# A nanobody against an archaeal DUF1922 domain-containing protein

Target, DUF1922 domain-containing protein: MYVVVSCQRCNNLLLGDTRHRTRACPHCGLRMVLRGRRVLAKTESSQDAVAMIQELKKRDAEES

Starting nanobody, numbered sequentially along the chain: QVQLVESGGGLVQAGGSLRLSCAASRSMRSIATIGWYRQAPGKQRELVADIYLNGYKDYADSVKGRFTIARDNAKNTAYLQMNSLKPEDTAVYYCNALLRLRRGEDLWGQGTQVTVSS

A model of the two together, with the target as the first chain:
């Protein structure tokens, strides 16, 4: 399963793979434990997860 | 400002059904995850169900097959259909919304009482 979460340090959206315990933020490098983070979306498709991140970033820019 | 309003709680006999509603006071497409939590007297608050922005749903094992979460994105409203209710489902039920624009921020409703009598 793939999840969309936000980085606890820089707040950028990132994709996590639930088969792994941790994920390093690709923007700031902070390594985070995925379990227990609030999830914005969950899917079996990494392509769908990437698309949802792009859509959320677009909506954030439009609403700023 | 977004506020959450729960409704639909009440007293019901075991085996009965209730439908809880959680409505946002304003339409915000930025609500990512909506969830229902419950807290019985003397117990910790526990997750009952989440529905994510993409419609994926997670349930607590204790309610799987009996409860169904749904969301109406046009109304920014989530529902919890509770069937085959048991006395152990008695609790205050809370709605929670994870706001997309304020990453990591969530809002809680005031809660609605559900009481299941035997």

All structures and binding outcomes here come from computation, not measurement.

## CDR3 and the target surface around L40

The L99I+R100Y mutant of the starting nanobody, modelled with the target, is seemingly a stronger binder. In CDR3, R100 lies against target L56, close to the like charge of target R59. Y100 removes that likely repulsion and spreads its ring over target L13, L40, L56 and D60, a largely hydrophobic patch. Position 99 makes no steady contact either way, so the tyrosine is the likelier cause. This mutant becomes the template, the best design so far, on which further changes are made.

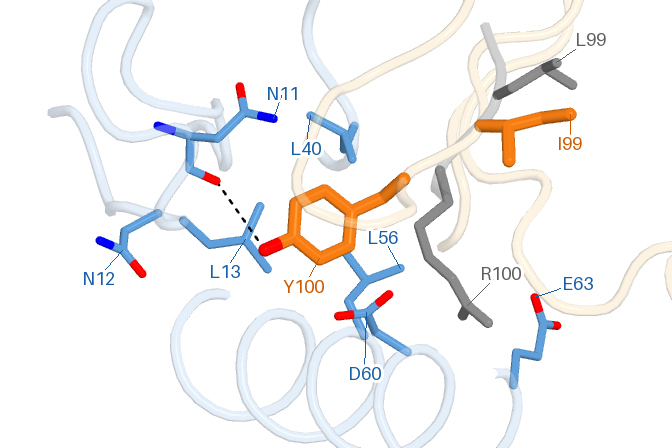
R100Y and L99I near target L13, L40, L56 and D60, with old side chains gray, new ones orange and target residues blue. Here and below, any dashes link polar atoms that lie close in one sampled model; some don't hold up in repeat predictions, and the text doesn't count them.

## The loops along target R38 to K42

Predicted binding after Y52G+N96D+L101F+D106E deteriorates sharply, and the complex cannot be modelled reliably. In the template, CDR2's Y52 covers target V39 to K42, which glycine cannot do. N96 and D106 hold target R38 by a hydrogen bond and a salt bridge, while L101 is peripheral. Losing the ring is a plausible cause, but it is not isolated.

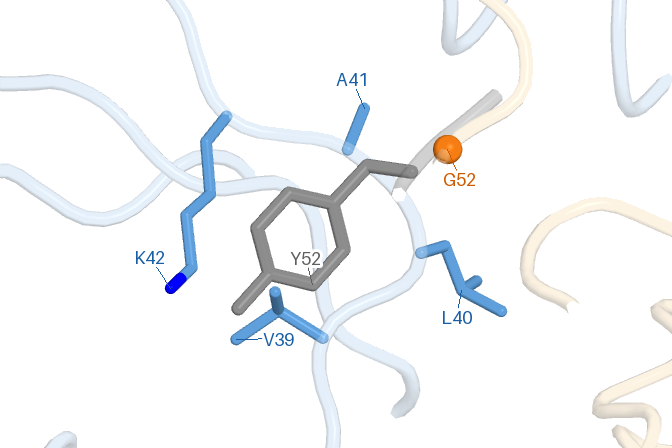
Y52G beside target V39, L40, A41 and K42.

Engineered into the template, T33Y+L98W+R102F is predicted to loosen binding, with no dependable placement of the nanobody. CDR1's T33 normally hydrogen-bonds to the target V39 backbone, L98 rests on target R38 and L40, and R102 contacts target N11 and D60. Three large rings may not fit these sites.

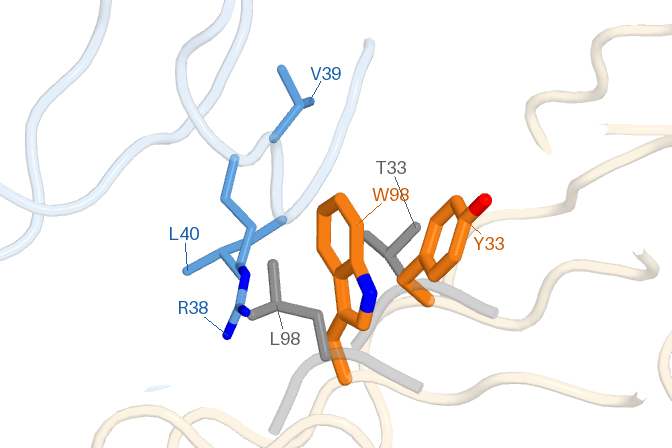
L98W and T33Y beside target R38, V39 and L40.

The R29Y+T33P+N54S mutant is modelled as a much weaker binder, and its position is uncertain. All three original residues hydrogen-bond to the target: R29 through its backbone to R59, T33 to the V39 backbone and N54 to the K42 backbone. Proline may distort CDR1, and serine may be too short to replace N54.

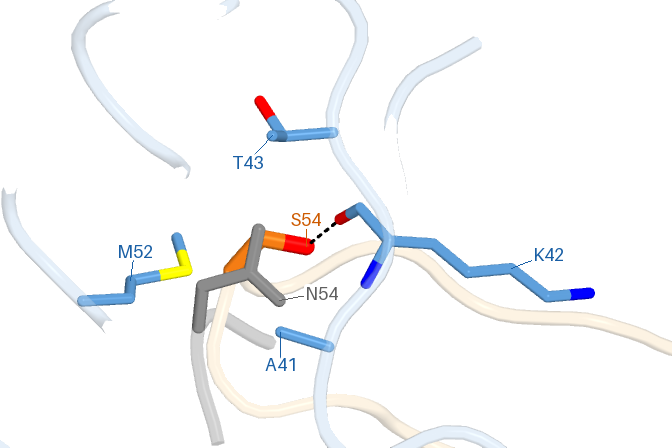
N54S near target A41, K42, T43 and M52.

## CDR1 and CDR2 between the target's strand and helix

Computed binding declines after A32Y+D50Q+L53R+N54W. Y32 meets target L56 where A32 met target L40, and Q50 loses a faint contact with target R38. R53 gains a salt bridge to target E55, but sits near the positive target R59 and lacks L53's backbone bond to target L40. W54 lies against target A41, M52 and E55 without N54's hydrogen bond. The bonds from binder T33 and N96 also go, suggesting that the extra bulk displaces the nanobody from the strand.

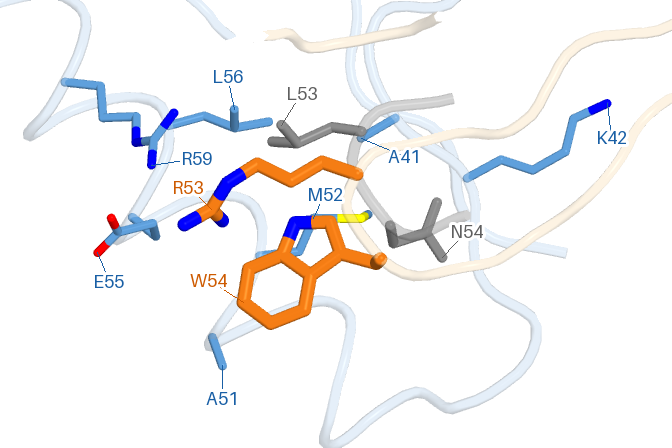
N54W and L53R near target A41, K42, M52, E55, L56 and R59.

Introducing S30G+T33V+N54G+R103G is expected to weaken binding greatly, and no trustworthy complex emerges. S30 and R103 only graze the target, whereas T33 and N54 bond to its backbone. Three new glycines could also make the loops too flexible. The individual effects cannot be separated.

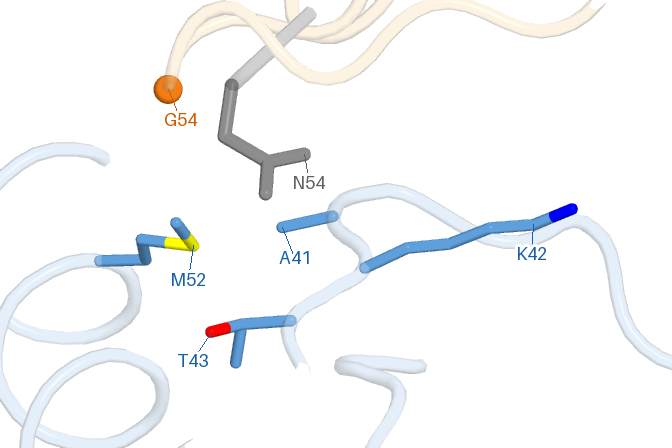
N54G near target A41, K42, T43 and M52.

The S30K+Y52V mutant appears weaker in the model. K30 turns a light contact with target E63 into a salt bridge. V52 still touches target V39, L40 and A41, but does not reach target K42 as the tyrosine does. The lost coverage probably outweighs the new, likely exposed, charge pair.

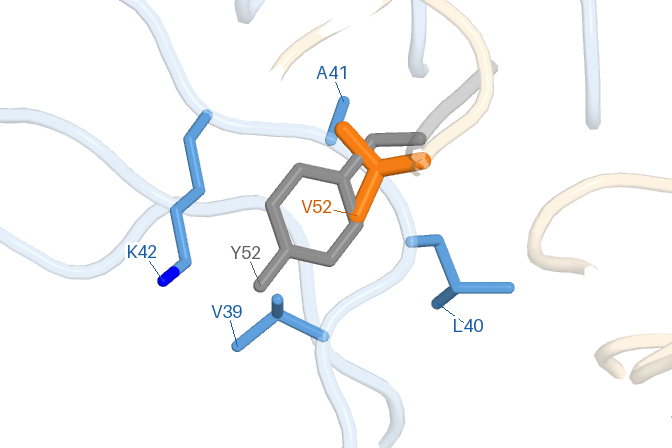
Y52V beside target V39, L40, A41 and K42.

Predicted binding falls after Y56E+L98F+L101Y. In CDR2, E56 keeps Y56's contact with target K42, without forming a salt bridge, and loses target M1. F98 meets the same target R38 and L40 as leucine, and Y101 only brushes target D60. Binder Y37 and R102 gain hydrogen bonds to target R38 and D60, so the contacts explain the decline poorly, although losing the Y56 ring may contribute.

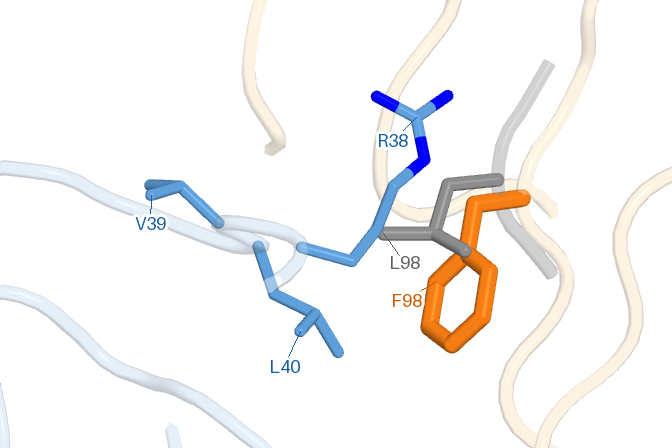
L98F beside target R38, V39 and L40.

Placed in the template, L53Q+Y56Q is predicted to loosen binding severely, leaving the binding mode unresolved. L53 normally leans on target L56, and Y56 on target M1 and K42. Polar glutamines are probably poor substitutes against these hydrocarbon surfaces.

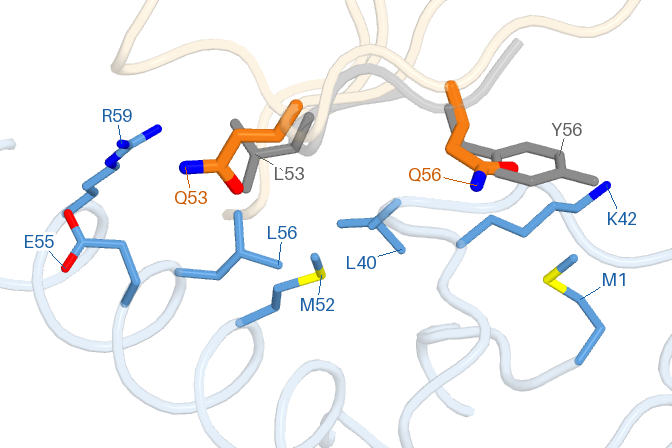
L53Q and Y56Q near target M1, L40, K42, M52 and L56.

The Y52W+G104Y mutant is seemingly a far weaker binder, with no convincing modelled complex. Tryptophan may be too broad for Y52's site along target V39 to K42. Alternatively, a ring replacing G104, which skims target N11, may crowd CDR3.

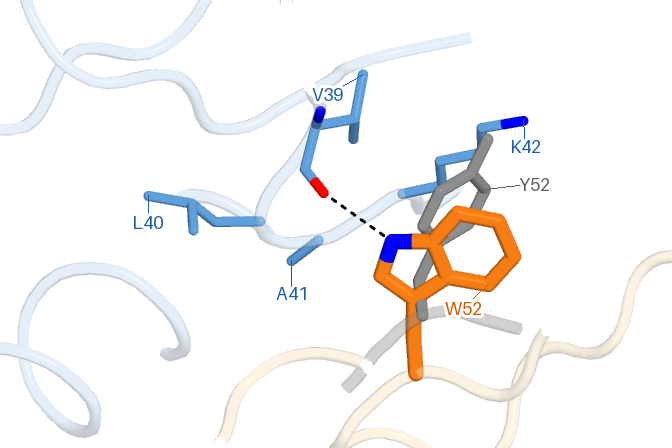
Y52W beside target V39, L40, A41 and K42.

## CDR3 and the loop residues facing the helix

Modelled binding worsens after N54E+N96F+Y100F. F100 keeps the tyrosine's contacts with target L13, L40, L56 and D60. E54 still touches target M52 but loses the bond to the target K42 backbone, and F96 gives up the bond to target R38. Binder Y52 also leaves target A41. These losses along the strand probably outweigh a new salt bridge from binder R29 to target E63.

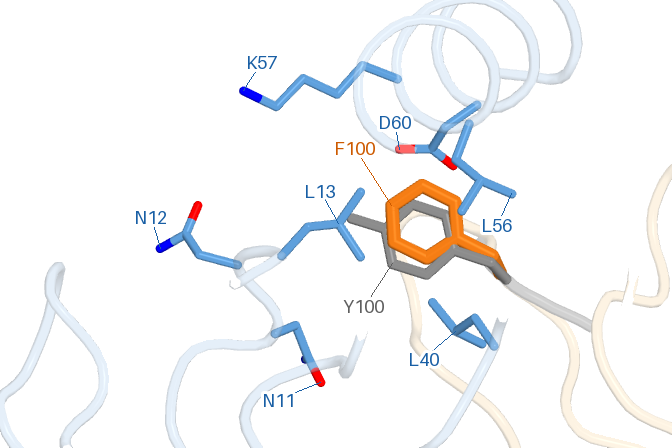
Y100F near target L13, L40, L56 and D60.

Built into the template, N54H+Y100F+L101G+D106S reduces predicted affinity. H54 retains contact with target M52 but not the hydrogen bond to target K42, and S106 loses the salt bridge to target R38. F100 trades target L13 for R59, while G101 stays marginal. Binder L53's backbone bond to target L40 disappears too, again suggesting a weaker hold on the strand.

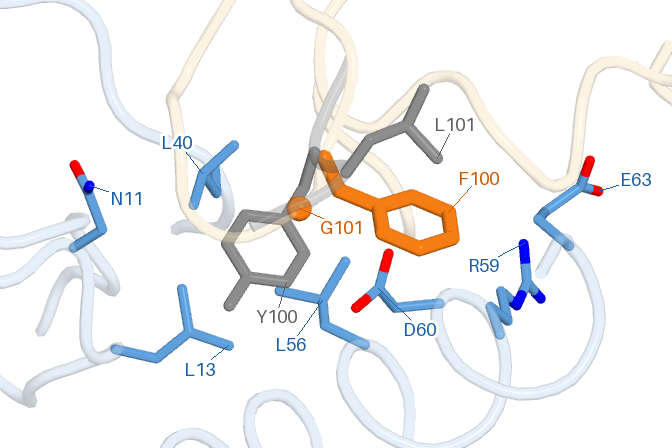
Y100F and L101G near target L13, L40, L56, R59 and D60.

The S30N+L101R+R102H+R103G mutant is modelled as a stronger binder. N30 settles against target R59 and E63, where serine only brushed E63. G103 makes a backbone hydrogen bond to target S6, replacing arginine's faint contact with target N11. R101 stays peripheral, H102 touches target N11 and D60 more lightly than R102 did, and binder N54 leaves target M52. With such mixed effects, no single change can be credited. All four enter the template.

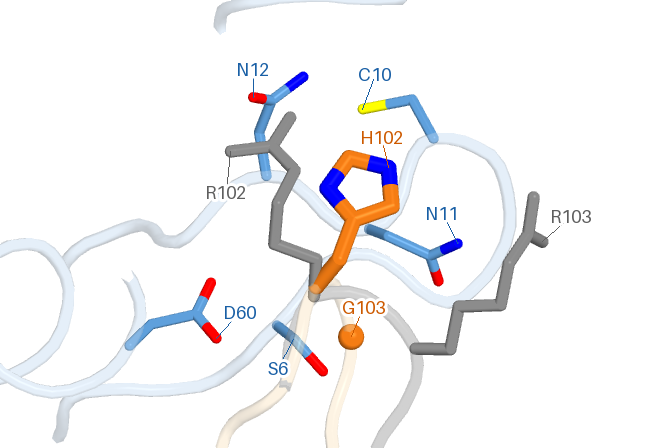
R102H and R103G near target S6, N11 and D60.

Predicted binding improves after M28V+G104A. Position 28 in CDR1 just reaches target E63 with either residue, and A104 adds a slight contact with target S6. Elsewhere, binder T33 and Y100 gain hydrogen bonds to the backbones of target L40 and N11, and H102 gains one through its own backbone to target D60, although Y100 leaves target L56. Alanine may steady CDR3, making the effect indirect. Both changes are carried forward.

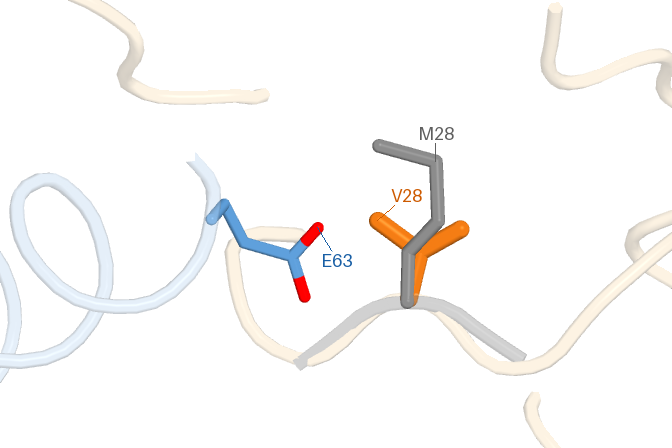
M28V beside target E63.

Engineered into this template, L98I+Y100H+G103R+D106N is predicted to loosen binding greatly. I98 keeps leucine's contacts, and R103 rests against target N11. The smaller H100 holds target L13 and L40 but loses target S6, D60 and the bond to N11. Binder H102 also loses its bond to that residue. Neutral N106 cannot form the salt bridge to target R38, and new contacts there from binder Y37 apparently do not compensate. Positions 100 and 106 are the likeliest causes.

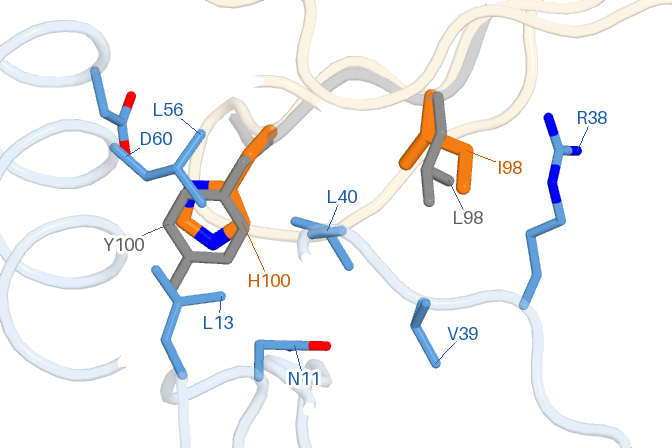
Y100H and L98I near target N11, L13, R38, L40 and D60.

## CDR1 against target V39 and L40

The V28M+T33V+K57I mutant binds more strongly in the model. M28 returns to its marginal contact with target E63, and position 57 in CDR2 has no steady contact before or after. V33, similar in shape to threonine, exchanges hydrogen bonds to the target V39 and L40 backbones for hydrophobic contact with L40, so those bonds appear dispensable. Binder L53 shifts from target L56 to R59, and L98 leaves target L40. The contacts do not clearly explain the gain. All three changes are kept.

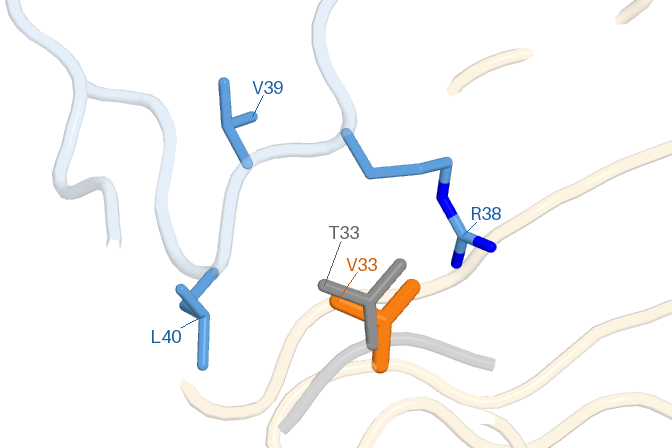
T33V beside target R38, V39 and L40.

## The resulting interface

The best design overall carries S30N+T33V+K57I+L99I+R100Y+L101R+R102H+R103G+G104A. It is predicted to bind far better than the starting nanobody, and its interface is modelled with confidence.

Final nanobody: QVQLVESGGGLVQAGGSLRLSCAASRSMRNIAVIGWYRQAPGKQRELVADIYLNGYIDYADSVKGRFTIARDNAKNTAYLQMNSLKPEDTAVYYCNALIYRHGAEDLWGQGTQVTVSS

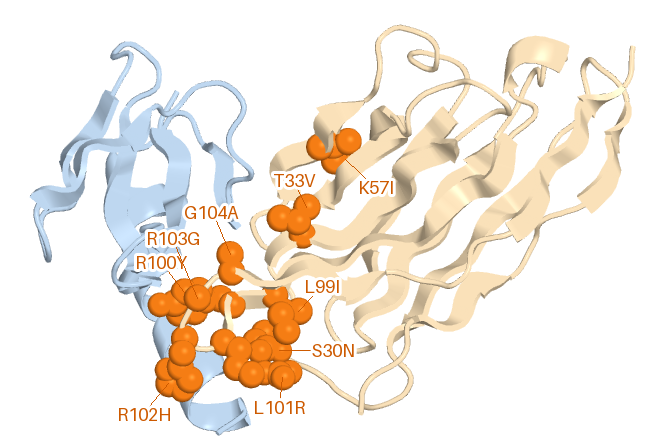
The final complex, with the target pale blue, the binder pale orange and side chains that differ from the start as orange spheres.

## What the target wants from a binder

The predictions favor a close fit along target R38 to K42, though every change was tested in combination. In CDR2, they favor tyrosines at 52 and 56 to cover target V39 to K42 and M1, leucine at 53 against the helix, N54 bonded to the target K42 backbone, and acidic D58 paired with that lysine. Target R38 suits a hydrogen-bonding partner at binder 96, leucine at 98 and an acid at 106. Compact side chains at binder 32 and 33 fit against target L40.

In CDR3, the predictions favor Y100, whose ring covers target L13 and L40 and which also bonds to the target N11 backbone. H102 links target N11 and D60, followed by small residues at 103 and 104. In CDR1, R26, R29 and N30 engage the helix around target R59, E62 and E63.

The predictions argue against shrinking or enlarging Y52, replacing N54, making positions 53 and 56 polar, removing the partners of target R38, or crowding positions 32, 33 and 98 with rings. A new salt bridge to the helix does not appear to repay lost contact with the strand.